# Editing a nanobody against a DUF2442 protein

Our target is a DUF2442 domain-containing protein from Eubacterium: MAKIRDVEAKYGYRLLIELDSGNVIYLNLADKVETVRFYDLKDVKLFDEVETDGYSIYWDYKRIVISLSEIFEITSIRHKEEMENKQNAI

Our starting nanobody, numbered sequentially along its chain: QVQLQESGGGLVQAGGSLRLSCAASGSVSSRDYMGWYRQAPGKQREFVAISYGGDTEYAGSVKGRFTISRDNAKNTVYLQMNSLEPEDTAVYYCNVANIRFDYWGQGTQVTVSA

In silico complex, binder last:
Amino acid sequence: MAKIRDVEAKYGYRLLIELDSGNVIYLNLADKVETVRFYDLKDVKLFDEVETDGYSIYWDYKRIVISLSEIFEITSIRHKEEMENKQNAI
Amino acid sequence: QVQLQESGGGLVQAGGSLRLSCAASGSVSSRDYMGWYRQAPGKQREFVAISYGGDTEYAGSVKGRFTISRDNAKNTVYLQMNSLEPEDTAVYYCNVANIRFDYWGQGTQVTVSA
């Protein structure tokens, strides 16, 4: 299963998320910070303090959390990961 | 260290085209993210386009008019800007990033006259 190795905040509410595979995900949250769930992340100081536990990224002692599965859905990377995992098809 | 050099800006009439180039010197991987942002006077710097791993993303305001492309052998990213409008007037900045670094160019001015 894919795991998150590292996460770094970038300009304009963007994140780079490095997986254990060495693949890097570019996650754009600019529209999401306008929604109720993520509104507090408009504060760039808070946004820049993103952390990971290997399975999610989070802010503010896990009050705001995005799981790796949700990251794949937002970025449409699900297609690539699903192709790599199709070994389960019979 | 990575040094970025933008070129291709200038003055153009509305409806015209420009092609911006950004050459990166130093150690840049084909997997690094390369892209373009712009800043108009009195506004915040805004996203324009990015190329990463063979994929692209565009700001909604430029989709269908701008095309990002990349020459990994030359560590160069391009922005083809067609059907330019006065609202595209800005300084355009090149950005190269990965998990370990985030470099910005000095910017190139694009001015679109009515």

Every structure and outcome here is a prediction, and none rests on a binding measurement.

## 1. R31->L/I99->R/D102->Y

In the nanobody's CDR1, R31 grazes target G22. In CDR3, I99 lies against target D6, V7, E8, L16 and E18, and D102 against K10.

The predicted loss is large, so the starting design remains our template, the best so far. The model cannot place the variant reliably. Perhaps arginine suits the greasy L16 poorly.

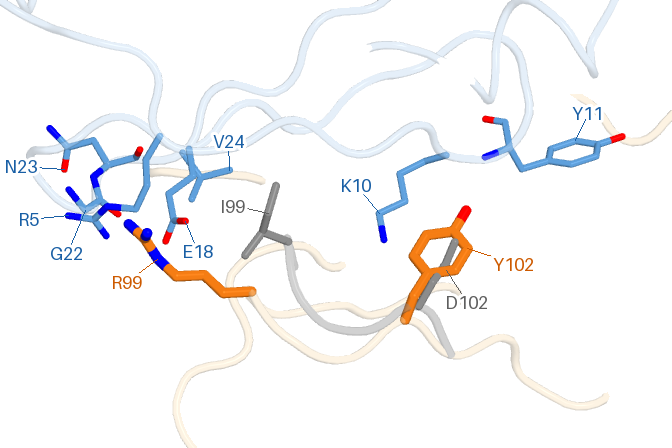
I99->R/D102->Y laid onto the template's pose near target K10, E18 and V24, with old side chains gray, new ones orange and target residues blue. The close-ups each come from a single predicted structure, whose polar contacts are dashed; the discussion ignores those that don't recur across predictions.

## 2. Y52->R/E57->K/I99->V

Now to CDR2, where Y52 rests on target Y26 and E57 hydrogen-bonds to target N28. We also shorten I99.

This variant comes out far behind in the prediction, with no trustworthy binding mode. Added positive charge or reduced packing could be responsible.

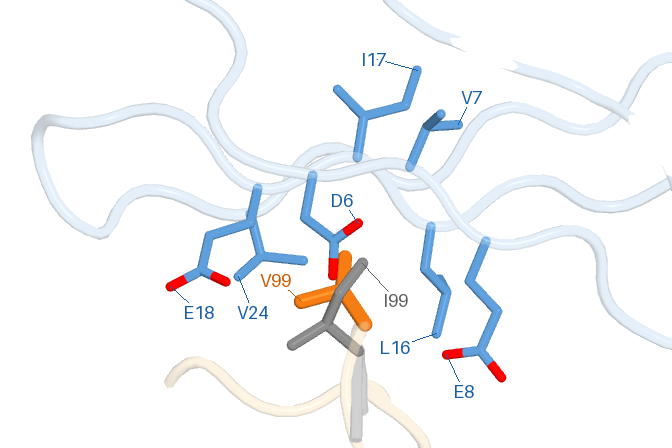
I99->V with target D6, V7, E8, L16 and E18.

## 3. Y33->W/F101->Y/D102->G

CDR1's Y33 covers target L16 and Y26, hydrogen-bonding to the latter's backbone. In CDR3, F101's backbone bonds to target K10, which D102 also touches.

The variant is much less likely to bind, by the model, and its placement is uncertain. Tryptophan may be too bulky, or glycine may loosen the loop.

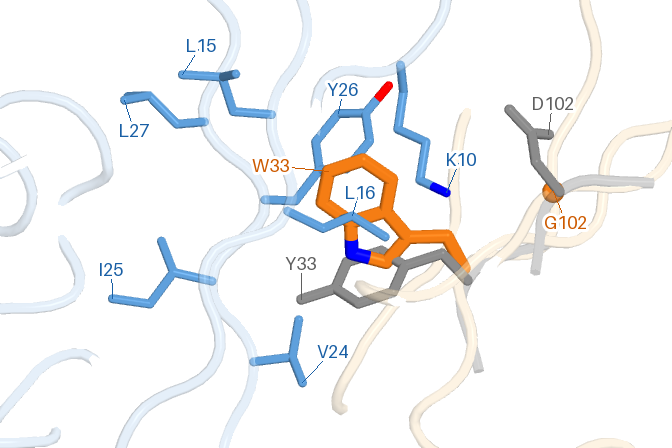
Y33->W/D102->G laid onto the template's pose near target K10, L16 and Y26.

## 4. Y33->N/E57->P/N98->A

This time Y33 gives up its ring over target L16 and Y26. E57 bonds to target N28, and CDR3's N98 uses its backbone to hold target K10.

The edits are predicted to destabilize the complex, and we keep the template. No dependable pose emerges. Asparagine offers little hydrophobic surface, and proline could distort CDR2.

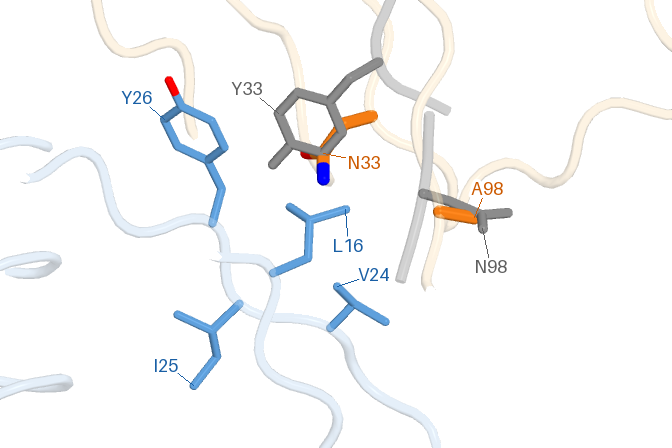
Y33->N/N98->A with target L16, V24 and Y26.

## 5. Y33->F/D55->S/N98->R

Here Y33 sheds only the hydroxyl that bonds to target Y26. CDR2's D55 pairs with target K80, and N98 has its backbone bond to K10.

We get a predicted gain, and this becomes the template. The pose shifts: F33 covers target L16, V24 and Y26, S55 has no lasting partner, and R98 keeps the backbone bond. Binder R100 trades its salt bridge with E18 for one with E8, also bonding to E8 through its backbone. Better hydrophobic coverage may help, but no edit is isolated.

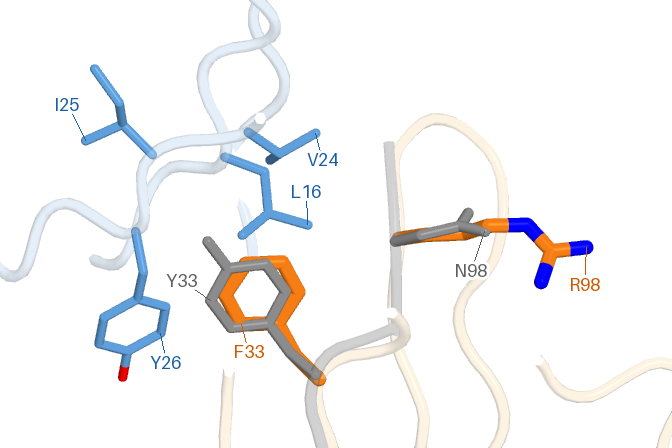
Y33->F/N98->R with target L16, V24 and Y26.

## 6. F33->Y/I99->T

We restore the hydroxyl to F33, over target L16, V24 and Y26, and put threonine in place of I99, now touching V7 and L16.

The pair is predicted to be strongly deleterious, and the model finds no convincing arrangement. Both edits add polarity beside L16, which may be costly.

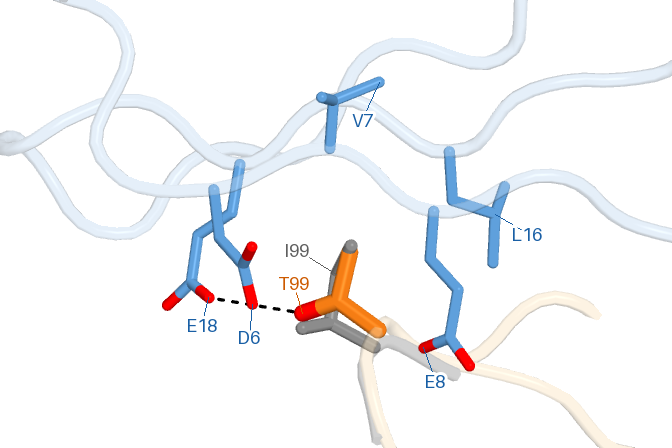
I99->T with target V7, E8 and L16.

## 7. Y52->L/A97->E/F101->L

Y52 sits on target Y26. In CDR3, A97 just brushes target K10 and L16, while F101's backbone bonds to K10.

The combination is predicted to be about neutral, so the template stays. L52 still meets Y26, and E97 lies along K10 and forms a salt bridge with target R14, which framework Y37 now bonds to as well. Losses may offset this: L101 lacks the backbone bond, framework R45 releases target Y11, and R100's salt bridge to E8 goes.

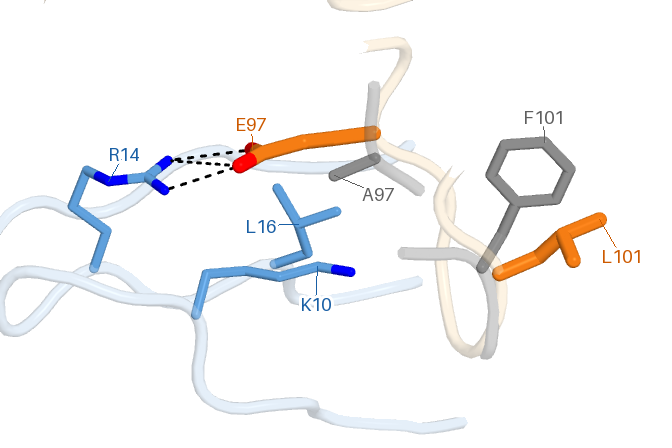
A97->E/F101->L with target K10, R14 and L16.

## 8. I50->V/A97->Y/I99->Y

CDR2's I50 leans on target Y26. A97 skims K10 and L16, and I99 contacts V7 and L16.

The result is a large predicted loss, without a credible pose. Two new rings near L16 could crowd the interface.

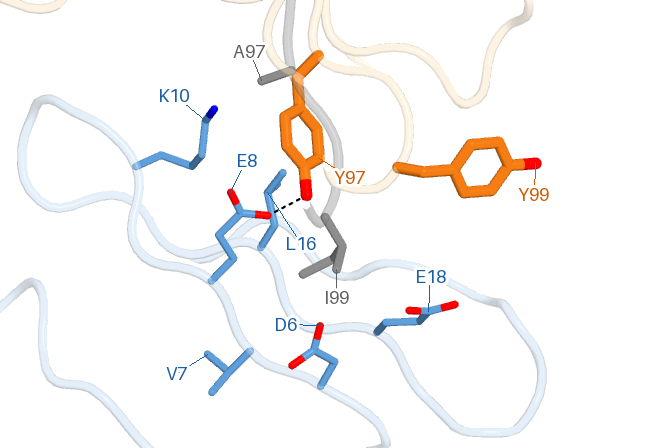
I99->Y/A97->Y with target V7, K10 and L16.

## 9. Y52->I/R98->E/F101->Y

Y52 contacts target Y26, while R98 and F101 both hold target K10 through their backbones.

This variant falls far behind in the prediction. I52 and E98 keep their contacts, but Y101 only grazes K10. The pose moves, taking binder F33 off L16 and V24, and I99 off V7. That lost hydrophobic packing plausibly outweighs the new hydrogen bonds elsewhere.

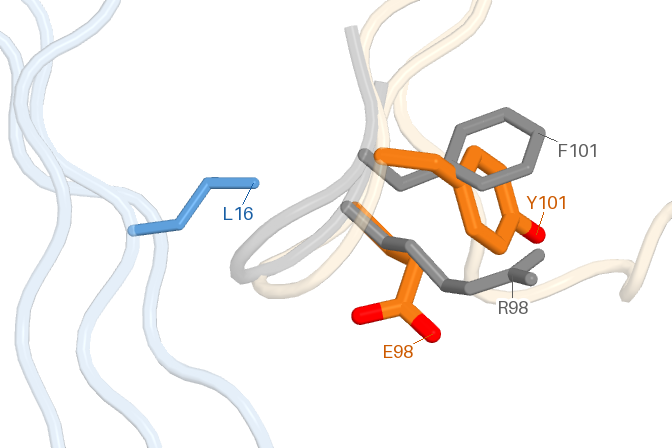
R98->E/F101->Y with target L16.

## 10. Y52->L/E57->D/A97->E

Again we edit Y52, on target Y26, and A97, near K10 and L16. We also shorten E57, the partner of target N28.

The edits are predicted to stabilize the complex, giving us a new template. L52 stays on Y26, and E97 lies along K10 and pairs with R14. D57 hydrogen-bonds to Y26 and N28 and forms a salt bridge with R78, on a target helix. Variant 7 shares two of these edits, so D57's network may make the difference, although that variant also changed F101.

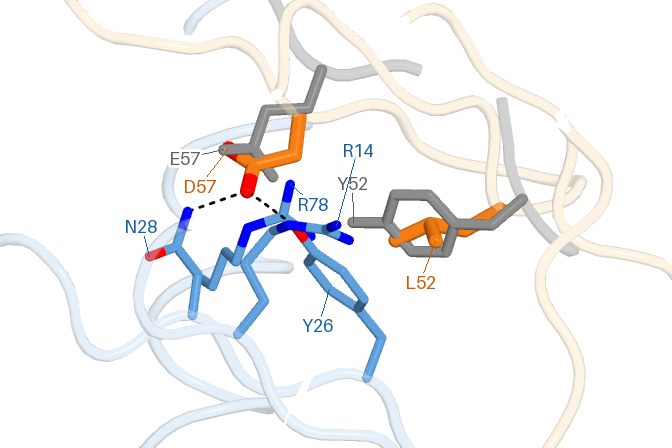
E57->D/Y52->L with target R14, Y26, N28 and R78.

## 11. F33->W/E97->R/R98->Q

F33 covers target L16, V24 and Y26. E97 pairs with target R14, and R98's backbone holds K10.

By the model, this variant is far less likely to bind, and its position is unresolved. Arginine at 97 would face two positive residues, and tryptophan may again be oversized.

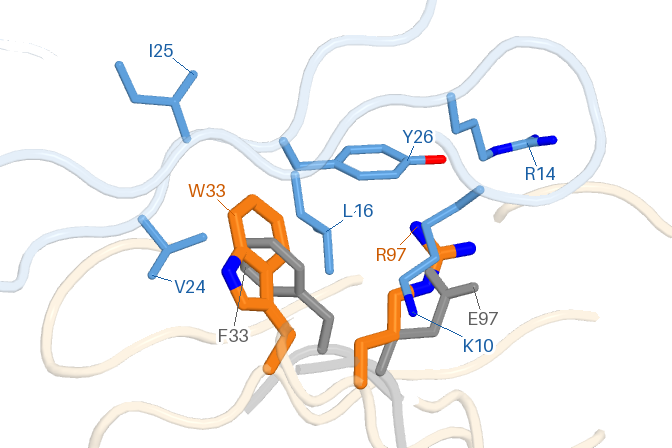
F33->W/E97->R with target K10, R14, L16 and Y26.

## 12. L52->Y/S55->A/F101->V

L52 rests on target Y26. The others make only glancing contact, S55 with target R78 and E82, and F101 with E8 and K10.

The prediction is essentially unchanged, and so is our template. Y52 still meets Y26, and A55 and V101 stay peripheral, although I99 slips off V7 and E8. These three positions seem to allow some latitude.

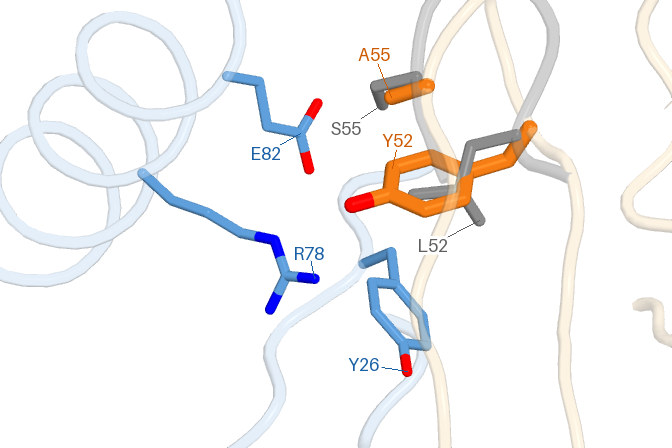
L52->Y/S55->A with target Y26, R78 and E82.

## 13. L52->F/I99->Y/R100->N

L52 touches target Y26, and I99 spans D6, V7, E8, L16 and E18. Next door, R100 forms a salt bridge with D6 and hydrogen-bonds to V7 and E8.

We see a large predicted loss and no reliable pose. Since position 52 accepts tyrosine, suspicion falls on the CDR3 edits.

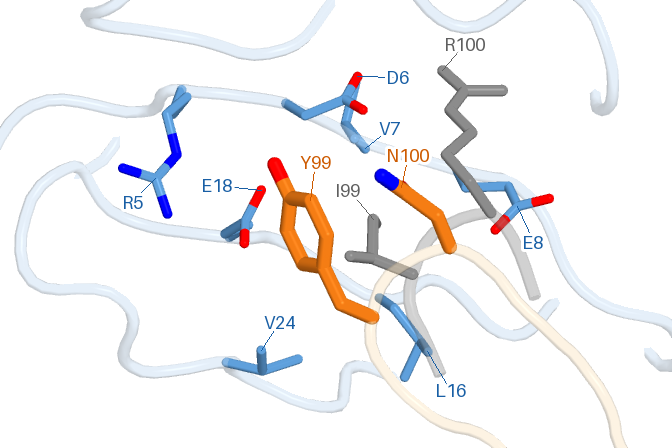
I99->Y/R100->N laid onto the template's pose near target D6, V7, E8 and L16.

## 14. I50->T/S55->T/D57->Y

All three sit in CDR2. I50 presses against target Y26, S55 skims R78 and E82, and D57 links Y26, N28 and R78.

These edits are predicted to destabilize the complex severely. T50 hardly reaches Y26, T55 has no steady partner, and Y57 touches Y26 without aspartate's polar bonds. Binder L52 also leaves Y26, suggesting that the grip around this ring loosens.

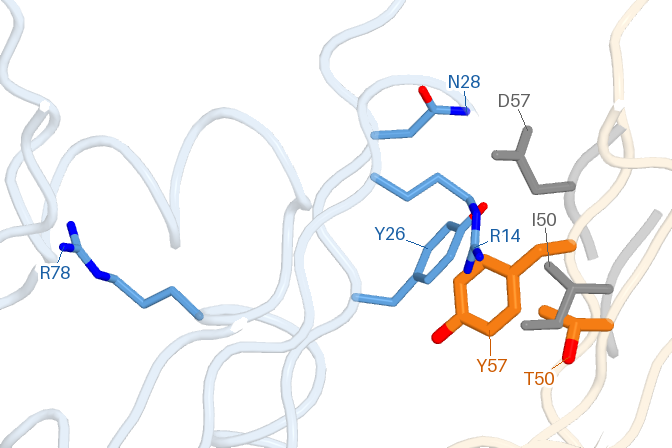
D57->Y/I50->T with target R14, Y26, N28 and R78.

## 15. L52->Y/S55->T/R100->M

L52 is on target Y26, S55 is near R78 and E82, and R100 engages D6, V7 and E8.

The variant comes out far behind in the prediction. Y52 keeps its contact and T55 brushes E82, but M100 merely grazes E8. Losing arginine's charge and hydrogen bonds is the likeliest cause, though T55 cannot be excluded.

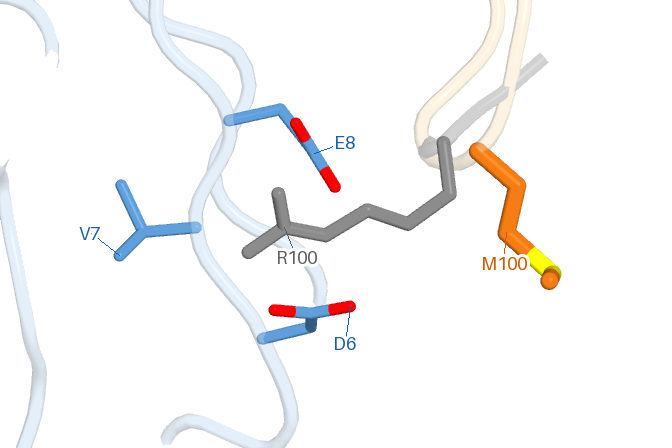
R100->M with target D6, V7 and E8.

## 16. G53->L/F101->L

CDR2's G53 has no consistent target contact, and F101 lightly touches target E8 and K10.

The pair is predicted to be beneficial and is carried forward. L53 still has no partner, L101 just brushes E8, and binder D102 approaches the like-charged E8. These contacts do not explain the gain.

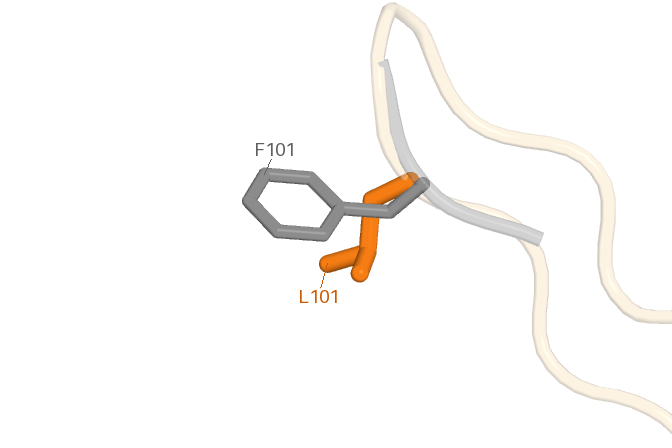
F101->L, with no target residue close enough to be drawn.

## What this target wants

Variant 16, which builds on variants 5 and 10, is the best design, far ahead of the start in the prediction and with a confidently modelled interface.

Its sequence: QVQLQESGGGLVQAGGSLRLSCAASGSVSSRDFMGWYRQAPGKQREFVAISLLGSTDYAGSVKGRFTISRDNAKNTVYLQMNSLEPEDTAVYYCNVERIRLDYWGQGTQVTVSA

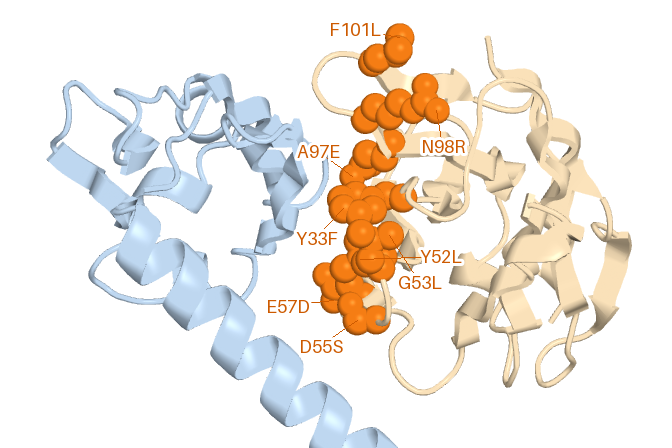
The final complex, with the target pale blue, the binder pale orange and side chains that differ from the start as orange spheres.

The edits came in groups, so lessons about single positions are inferences. The predictions favor hydrophobic coverage of the target's strands: binder F33 over L16, V24 and Y26, I50 and L52 against Y26, and I99 beside V7 and L16.

Around that patch, they favor complementary polar groups: an acid at binder 97 for target R14, aspartate at 57 for Y26 and N28, and arginine at 100 for D6 and its neighbors. Target K10 is held by R98's backbone and a salt bridge from D102, while framework Y37 and F47 support the area around Y11 and R14. Positions 52, 55 and 101 appear more forgiving.

The predictions argue against replacing I99, since every variant that does so suffers a large loss. They also disfavor tryptophan at 33, positive charge at 57 or 97, and removing the arginine at 100.